Client: The target is an acetyltransferase from Ferroacidibacillus organovorans, possibly one domain of it; such enzymes move acetyl groups onto other molecules. The binder is a nanobody.
Target sequence: MRDGDFEKIRAELQIQHPQTERDRMKLRELWEAEWGGDRMVSRGHVYRLPDLIQRIAKVEDALVGATTYRLDDNGGCELMSLNALRQGIGIGTALLHSVEDEAKKAGCRRVWLITSNDNLEAIRFYQRRGYRITAVYPGAIDQARSIKPAIPHIGDHGIEIHDEIELAKSLTEV
Starting binder sequence: EVQLVESGGGVVQPGGSLRLSCVASRILSLFYFSAWYRQTPGNQRDWLATILNGRNINYADSVKGRFTVSRDNAKNTVYLQMNSLRPEDTALYYCRDVAFDYWGQGTLVTVSS

Computed backbone of the complex, before any changes:
Amino acid sequence: MRDGDFEKIRAELQIQHPQTERDRMKLRELWEAEWGGDRMVSRGHVYRLPDLIQRIAKVEDALVGATTYRLDDNGGCELMSLNALRQGIGIGTALLHSVEDEAKKAGCRRVWLITSNDNLEAIRFYQRRGYRITAVYPGAIDQARSIKPAIPHIGDHGIEIHDEIELAKSLTEV
Amino acid sequence: EVQLVESGGGVVQPGGSLRLSCVASRILSLFYFSAWYRQTPGNQRDWLATILNGRNINYADSVKGRFTVSRDNAKNTVYLQMNSLRPEDTALYYCRDVAFDYWGQGTLVTVSS
């Protein structure tokens, strides 16, 4: 995409809840592509798209990103997925800030997420935005395969996928 | 406007292989979320495979183990490698940019002895 096309996308970017059937269909396509079906497994629990709060990034009628999250019972907001379908123009950051703002409005004290040990891009992305590693769960993905056998054994960069890594950002002043 | 162009279709015998290409014309491809479909006359397009960010790749059961999707960002191209082809794989094959709903014009694959 030319630089001018990127500037148009940035200028017209809208972050909102899904509002049309087309929005919901596109978000379902993205969810199923990300998880290999309708189920996401994290920490031994199964999540489906309707279980989660959803926000999308749109340019006109095109879905260019999406995020899903839930409010937990411990004063936190768990970010379940975040996808930017155009890189380098701030879609991921805009989606993340939208979740952080909604979490603040809901009274959450932190936003947290789980990613796999191979997902170095996510680990870099979140750390650059004020997230810190708060836990590591060795072998958690190995256990998740008992629920969802299709989870790949080899992931990004040729790294074997075994572990879950928790990252979190405080929403309250220190 | 982005145009997608498929190529690489042709006639092959059962058990043969073909590699389809999908390239975006004039504009750097946004193949962060793309898919392959096929269509026989009188039927709807059947989903075959999806690739998200080059990282998450999913296949329909009918092609799993025989078809492979890959991406070359430097060439602005998404590929479908088709192995162990069968007569029922005969169809018009399409690529799709899922985010923008752009479709190619299709490339014909015929598998017959």
């Amino acid at each position: 995409m030319r630089d001018g096309d990127f500037e148009k996308i940035r200028a017209e970017l809208q972050i909102q809840h899904p509002q049309t059937e087309r929005d919901r269909m596109k978000l379902r396509e993205l969810w199923e592509a990300e998880w290999g079906g309708d189920r996401m497994v994290s920490r031994g629990h199964v999540y489906r798209l309707p279980d989660l709060i959803q926000r999308i990034a749109k340019v006109e009628d095109a879905l260019v990103g999406a995020t899903t999250y839930r409010l937990d019972d411990n004063g936190g907001c768990e970010l379940m997925s975040l996808n930017a379908l155009r890189q380098g123009i701030g879609i991921g950051t805009a989606l993340l800030h939208s979740v952080e703002d909604e979490a603040k409005k809901a009274g959450c004290r932190r936003v947290w997420l789980i990613t796999s040990n191979d997902n170095l891009e996510a680990i870099r992305f979140y750390q650059r935005r004020g997230y810190r590693i708060t836990a590591v769960y060795p072998g958690a993905i190995d256990q998740a395969r008992s629920i969802k056998p299709a989870i790949p054994h080899i992931g990004d960069h040729g790294i074997e996928i075994h572990d879950e890594i928790e990252l979190a950002k405080s929403l309250t002043e220190v | 406007e982005v145009q997608l162009v498929e190529s690489g279709g042709g006639v092959v015998q059962p058990g043969g292989s073909l590699r389809l290409s999908c390239v975006a014309s004039r504009i750097l491809s946004l193949f962060y979320f793309s898919a392959w479909y096929r269509q026989t006359p009188g039927n709807q397009r059947d989903w075959l495979a999806t690739i998200l960010n080059g990282r998450n790749i999913n296949y329909a059961d009918s092609v799993k183990g025989r078809f492979t999707v890959s991406r070359d960002n430097a060439k602005n191209t998404v590929y479908l490698q088709m192995n162990s082809l069968r007569p029922e794989d005969t169809a018009l094959y399409y690529c799709r940019d899922v985010a923008f709903d752009y479709w190619g014009q299709g490339t014909l694959v015929t598998v017959s002895s």
How does the starting design sit?

Consultant: Both chains are numbered sequentially as shown. The binder uses three loops: CDR1 (residues 26 to 34 here), CDR2 (52 to 58) and CDR3 (96 to 101). In CDR1, Tyr32 and Phe33 lie against a target patch that includes Leu85. In CDR2, Leu52 rests on target Leu30, Ala33 and Glu34, while Arg55 forms salt bridges with target Asp118 and Asp156. In CDR3, Phe100 packs on target Ala62, Val64 and Arg86, and Arg96 and Asp101 pair with charged target residues. All of this, outcomes included, comes from computed structures and scoring of the modelled interface, not from measurement. This design is the first reference; only a variant that comes out ahead replaces it.

Client: What happens with p.Leu28Arg/p.Leu52Asn/p.Asn53Gln/p.Arg55Lys?

Consultant: The variant is predicted to be strongly harmful. In the reference, Leu28 packs on target Met1, Leu52 covers Leu30 and Ala33, Asn53 makes only glancing contact, and Arg55 holds its two aspartates. None of the replacements is placed reliably. Polar Asn52 probably suits the greasy Leu30 and Ala33 poorly, but the four mutations can't be separated.

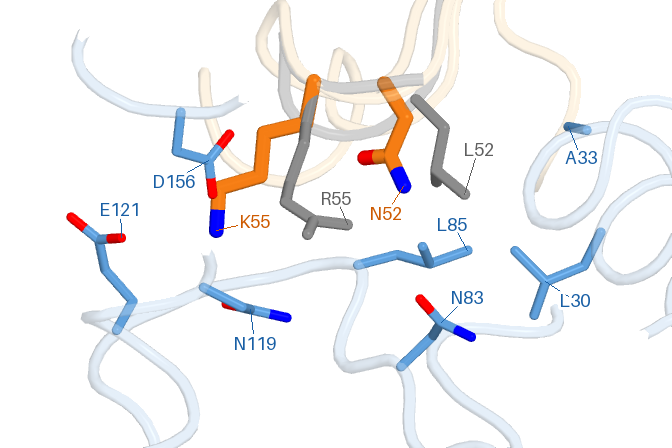
Close-up of p.Leu52Asn and p.Arg55Lys laid onto the earlier pose, old side chains gray, new ones orange, and target residues such as Leu30, Ala33, Glu121 and Asp156 blue. Throughout, dashed lines are the polar contacts of just the one model drawn; a bond that most other predictions lack is treated as absent in the text.

Client: And p.Ile27Val/p.Tyr32Asn/p.Leu52Phe/p.Arg55Phe?

Consultant: This one falls far behind in the prediction. Tyr32 starts out packed on target Leu85, Arg86 and Gln87, and Ile27 only brushes Met1 and Asp5. The new contacts can't be read with confidence. One likely cost is at 55, where uncharged Phe can't form the salt bridges Arg makes with Asp118 and Asp156.

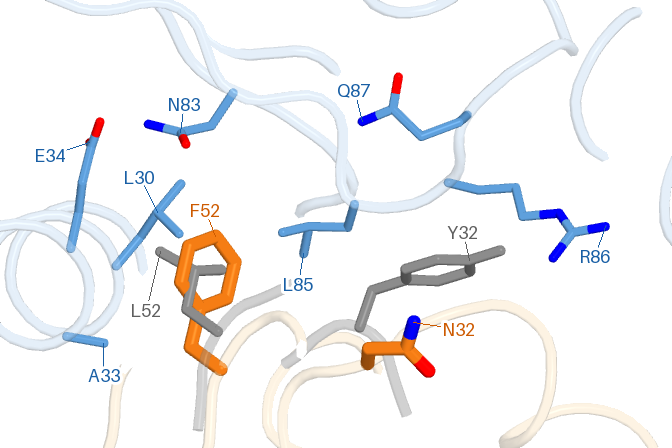
Close-up of p.Tyr32Asn and p.Leu52Phe, with target residues including Leu30, Ala33, Leu85, Arg86 and Gln87.

Client: How about p.Leu30Lys/p.Phe33Gly/p.Leu52Arg/p.Asn56Ser?

Consultant: It is predicted to diminish binding by a large margin. Phe33 packs on target Glu29, Leu30, Ala33 and Leu85, and the side chain of Asn56 hydrogen-bonds to the backbone of target Glu34; Leu30 of the binder has little contact. The variant's own contacts remain uncertain. Gly33 has no side chain to fill the space Phe occupies, which may contribute, alongside the other three mutations.

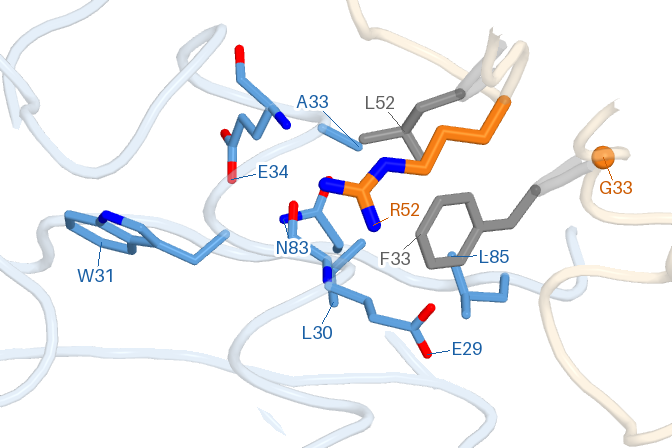
Close-up of p.Phe33Gly and p.Leu52Arg laid onto the earlier pose, with target residues including Glu29, Leu30, Ala33 and Leu85.

Client: What does p.Leu52Met do alone?

Consultant: It comes out plainly behind the reference. Yet Met52 touches the same target residues as Leu52: Leu30, Ala33 and Glu34. The contacts therefore don't explain the loss; they show only that keeping a greasy side chain here isn't enough.

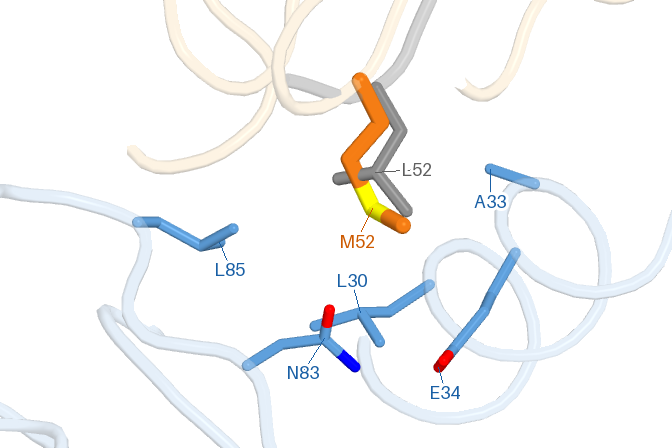
Close-up of p.Leu52Met, with target residues including Leu30, Ala33, Glu34 and Leu85.

Client: Next, p.Ser29Phe/p.Gly54Arg?

Consultant: The pair is predicted to boost binding, and both mutations enter the new reference. Position 29 has no steady target contact before or after. Gly54 had none either, but Arg54 forms salt bridges with target Glu121 and Asp156, and neighbouring Arg55 gains a hydrogen bond to Ser116. In CDR3, Ala99 loses a backbone hydrogen bond to Lys26 and Phe100 its packing on Arg86. Added positive charge beside acidic residues is a plausible reason, though nothing isolates it from Phe29.

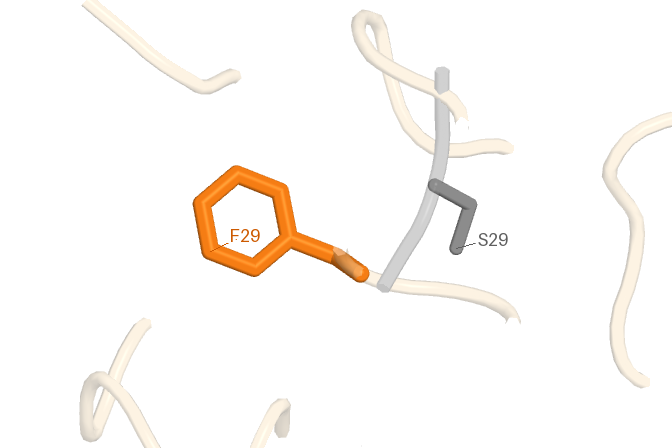
Close-up of p.Ser29Phe, the old binder laid onto the new pose, with no target residue near enough to be drawn.

Client: And p.Phe31Tyr/p.Leu52Tyr?

Consultant: Strongly harmful, according to the prediction. Phe31 has no steady contact in the reference, whereas Leu52 still packs on target Leu30, Ala33 and Glu34. Neither Tyr is placed with confidence. Tyr is bulkier and more polar than Leu, so it may fit poorly at 52, but the two changes arrive together.

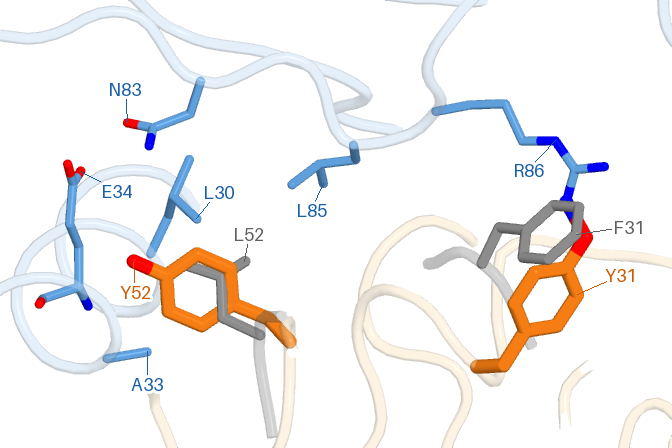
Close-up of p.Phe31Tyr and p.Leu52Tyr, with target residues including Leu30, Ala33, Glu34, Leu85 and Arg86.

Client: What about p.Arg26Phe/p.Leu28Ala?

Consultant: The pair is predicted to be harmless, with no gain to carry forward. Position 26 lacks steady contact either way. Leu28 packs on target Met1 and Ile9, and the smaller Ala28 loses both. Meanwhile Ala99 regains its backbone hydrogen bond to Lys26, which may offset that loss.

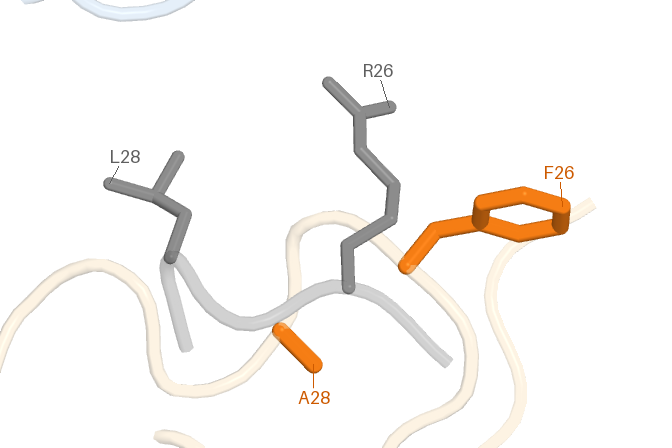
Close-up of p.Arg26Phe and p.Leu28Ala, the old binder laid onto the new pose, with no target residue near enough to be drawn.

Client: Does p.Val98Phe change anything?

Consultant: It comes out ahead in the prediction and joins the reference. Val98, in CDR3, offers only a backbone hydrogen bond to target Lys26. Phe98 keeps that bond and adds packing on Lys26, Glu29, Leu63 and Leu85; Ala99 also regains its backbone bond to Lys26. The larger aromatic surface is the likely reason, and here the mutation stands alone.

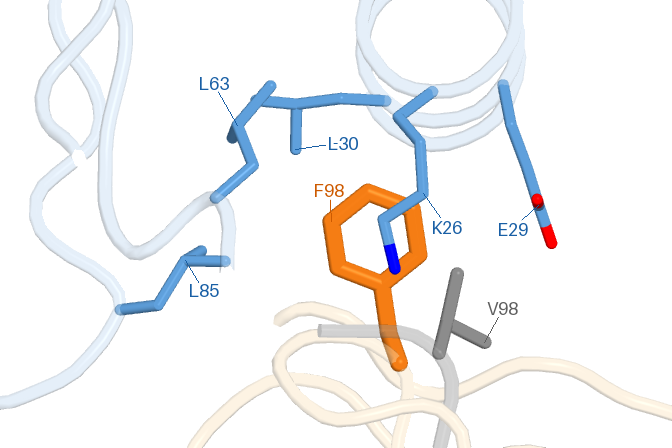
Close-up of p.Val98Phe, with target residues Lys26, Glu29, Leu30, Leu63 and Leu85.

Client: Then p.Phe31Leu/p.Tyr32Asp/p.Ser34Met/p.Asp101Glu?

Consultant: This variant is predicted to boost binding, so all four mutations are carried forward. Leu31 packs on target Arg86 as Phe31 did. Asp32 gives up Tyr32's contact with Arg86 but pairs backbone to backbone with Leu85. Position 34 stays without steady contact, and Glu101 keeps the salt bridge to Lys26 but not the one to Arg22. Phe29 now reaches Phe6, Arg86 and Ile89, perhaps the main gain in greasy contact. No single mutation can take the credit.

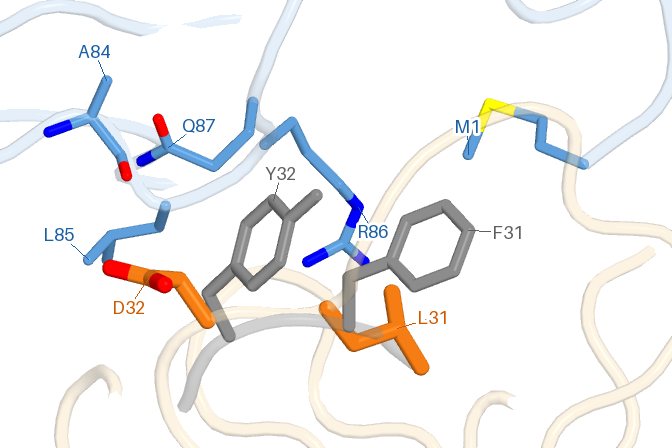
Close-up of p.Phe31Leu and p.Tyr32Asp, with target residues Met1, Ala84, Leu85, Arg86 and Gln87.

Client: How does p.Leu30Asn/p.Phe33Trp/p.Asn53Ser/p.Arg96Tyr fare?

Consultant: It drops far behind the reference. Asn30 loses the backbone pairing that Leu30 has with target Gln87. Trp33 trades contact with Ala33 for Asn83, and Ser53 loses a slight touch on Asn83. Tyr96 gains a hydrogen bond to Lys26 but, being uncharged, can't keep Arg96's salt bridge with Glu29, a possible part of the cost. Phe29 also loses several contacts, so the blame stays shared.

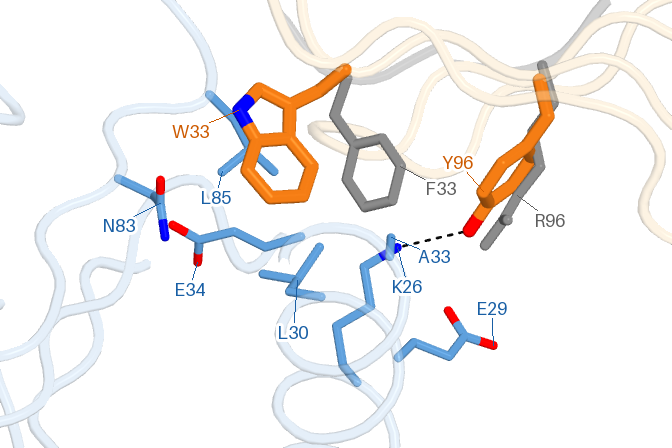
Close-up of p.Phe33Trp and p.Arg96Tyr, with target residues including Lys26, Glu29, Leu30, Ala33 and Asn83.

Client: And p.Phe100Met by itself?

Consultant: Met100 is predicted to be harmful, clearly though not drastically. Phe100 packs on target Val59, Ala62, Val64 and Arg86; Met100 keeps only Ala62. The flat aromatic ring probably covers this patch better than the slimmer Met chain.

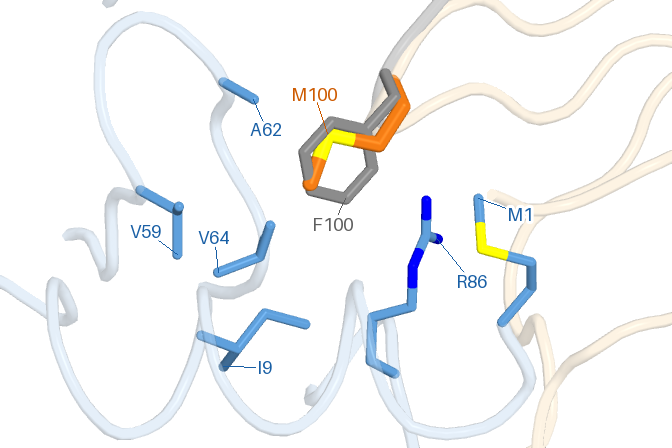
Close-up of p.Phe100Met, with target residues including Val59, Ala62, Val64 and Arg86.

Client: What of p.Leu28Val/p.Leu30Asn/p.Asn53Leu/p.Phe98Gln?

Consultant: The prediction puts it far behind. Val28 loses contact with target Asp3, Asn30 again loses the pairing with Gln87, and Leu53 makes only light contact, as Asn53 does. Gln98 retains the backbone bond to Lys26 but not Phe98's packing on Lys26, Glu29 and Leu85. Replacing an aromatic ring with a polar chain there is a likely cost, although Arg96 also loses its bridge to Glu29.

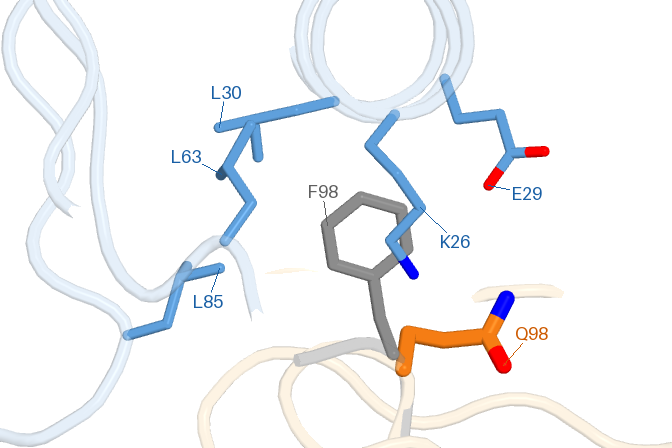
Close-up of p.Phe98Gln, with target residues Lys26, Glu29, Leu30, Leu63 and Leu85.

Client: Try p.Phe29Ser/p.Leu30Ser/p.Arg54Glu/p.Phe98Lys.

Consultant: Overall it is predicted to be harmless, and the reference stands. Ser29 gives up broad packing, including on target Phe6 and Ile89, for a side-chain hydrogen bond to the backbone of Gln87. Ser30 loses its pairing with Gln87, and Glu54 loses Arg54's salt bridge with Glu121. Lys98 keeps the backbone bond to Lys26 and gains a salt bridge with Glu29, while Arg96 loses its own. The new polar contacts may balance the losses, but the separate effects are hidden.

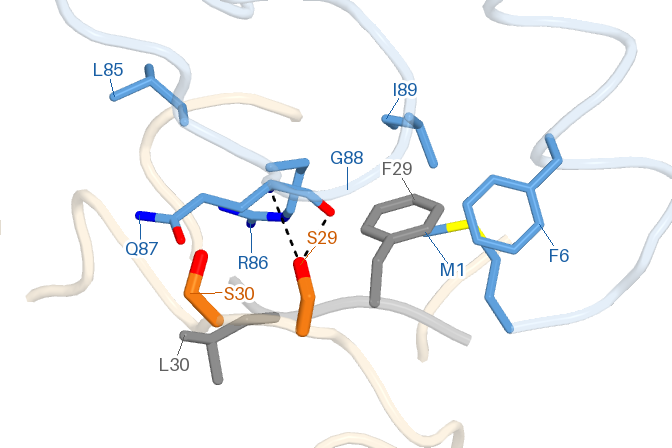
Close-up of p.Phe29Ser and p.Leu30Ser, with target residues including Met1, Phe6, Arg86, Gln87 and Ile89.

Client: Is p.Ile27Trp any different?

Consultant: Barely: the prediction shows no real change. Ile27 packs on target Met1, and Trp27 has no steady contact. Asp32 also loses its backbone pairing with Leu85. The contact at 27 seems to carry little weight.

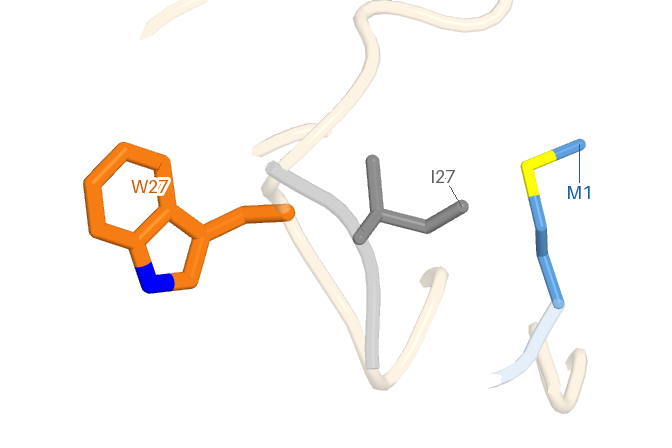
Close-up of p.Ile27Trp, with target residue Met1.

Client: And p.Arg26Lys/p.Asp32Glu/p.Asp97Arg/p.Phe100Tyr?

Consultant: This is predicted to diminish binding severely. In the reference, Arg26 pairs through its backbone with target Met1 and Arg2, Asp32 does so with Leu85, Asp97 forms a salt bridge with Arg86, and Phe100 fills its greasy patch. No replacement settles reliably. Arg97 would bring positive charge towards positive Arg86, a likely problem among four simultaneous changes.

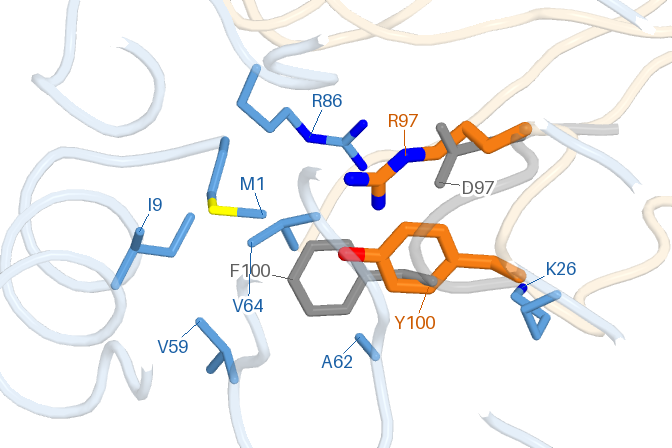
Close-up of p.Asp97Arg and p.Phe100Tyr laid onto the earlier pose, with target residues including Lys26, Val59, Ala62, Val64 and Arg86.

Client: Would p.Ile27His matter?

Consultant: It is predicted to be harmless, leaving the reference as it is. His27 loses the packing on target Met1; Phe29 loses Ile9, and Asp32 its pairing with Leu85. As with Trp27, these losses appear to count for little.

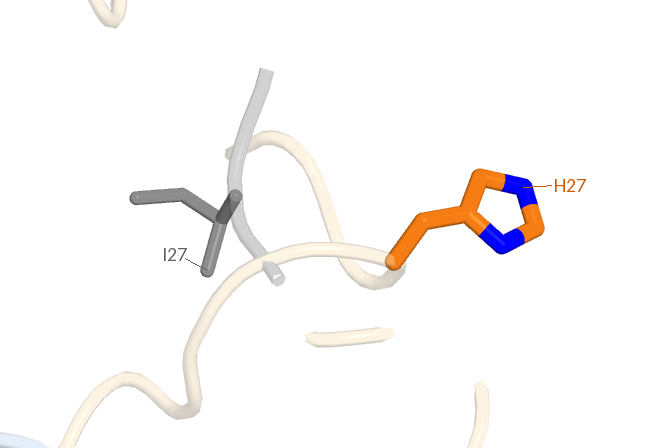
Close-up of p.Ile27His, the old binder laid onto the new pose, with no target residue near enough to be drawn.

Client: What about p.Leu52Ile/p.Asn56Asp?

Consultant: The pair comes out far behind. Leu52 packs on target Leu30, Ala33 and Glu34, and Asn56 also lies against Glu34. Neither replacement has a trustworthy placement. Asp56 would set negative charge near negative Glu34, which may hurt, but Ile52 could share the blame.

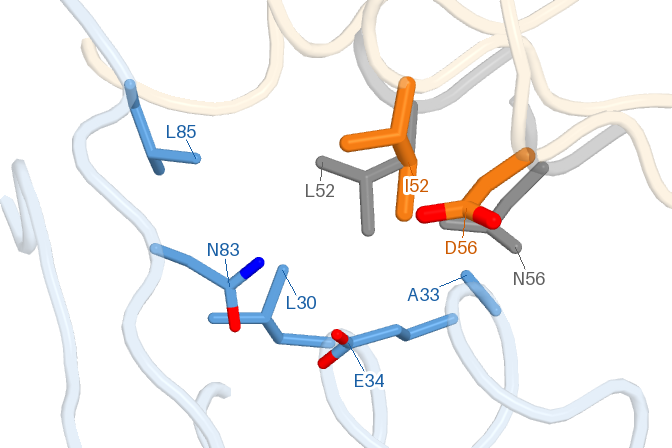
Close-up of p.Leu52Ile and p.Asn56Asp, with target residues including Leu30, Ala33, Glu34 and Leu85.

Client: And p.Leu30Gly/p.Phe33Arg/p.Arg54Ser/p.Ala99Val?

Consultant: A large loss is predicted. Leu30 pairs with target Gln87, Phe33 packs on Leu30, Ala33 and Leu85, Arg54 bridges Glu121, and Ala99 sits against Val64 and Leu85. The variant's contacts can't be read reliably. Charged Arg33 is probably a poor match for that greasy surface, though the group can't be untangled.

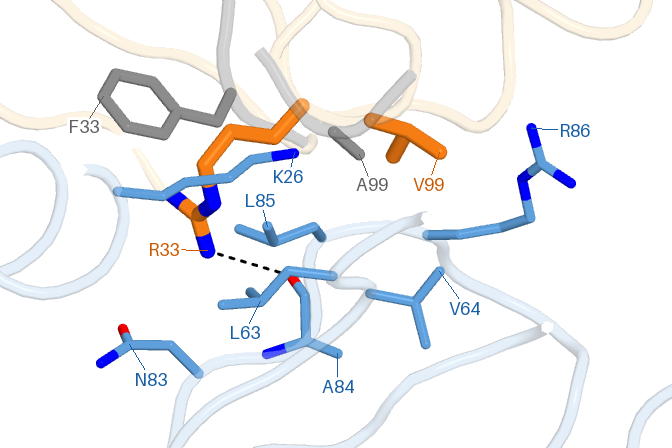
Close-up of p.Phe33Arg and p.Ala99Val, with target residues including Leu63, Val64, Leu85 and Arg86.

Client: Which design leads overall?

Consultant: The best is the reference carrying p.Ser29Phe/p.Phe31Leu/p.Tyr32Asp/p.Ser34Met/p.Gly54Arg/p.Val98Phe/p.Asp101Glu. It is predicted to bind far better than the starting design; whether it really binds is unknown.
Final binder sequence: EVQLVESGGGVVQPGGSLRLSCVASRILFLLDFMAWYRQTPGNQRDWLATILNRRNINYADSVKGRFTVSRDNAKNTVYLQMNSLRPEDTALYYCRDFAFEYWGQGTLVTVSS

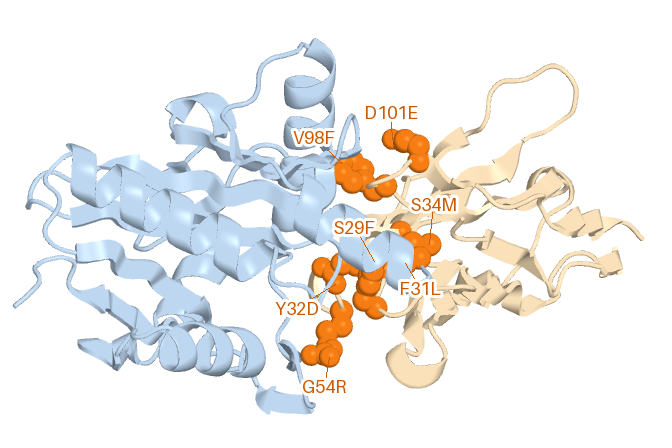
The whole final complex, target pale blue and binder pale orange, with side chains that differ from the start shown as orange spheres.

Client: So what does this target want from a binder?

Consultant: The predictions favor greasy side chains at the centre. Leu52 belongs against target Leu30 and Ala33: every replacement falls behind, though only Met is tested alone. Phe100 suits the patch around Ala62 and Val64; Met alone is worse, and Tyr appears only in a failing group. Phe98 beats Val directly, while Lys98 is tolerated within a neutral group. Phe33 looks worth keeping, since Gly, Trp and Arg all occur in failing groups.

Around that centre, matched charge is favored: Arg55 facing Asp118 and Asp156, Arg96 facing Glu29, Asp97 facing Arg86, and Glu101 facing Lys26. Arg54 fits the acidic side too, but a neutral group containing Glu54 leaves its importance open. Asp32 arrives with a gain, whereas Asn and Glu there appear only in failing groups. Asn56 is also best left alone, as Ser and Asp both sit in variants that fail.

Position 27 is forgiving, with Trp and His each harmless alone, and positions 26 and 28 tolerate Phe and Ala as a pair. What to avoid is polar or charged side chains against the Leu30, Ala33 and Leu85 surface, and like charges facing each other. Where mutations are only tested together, these remain cautious leanings, best checked one mutation at a time.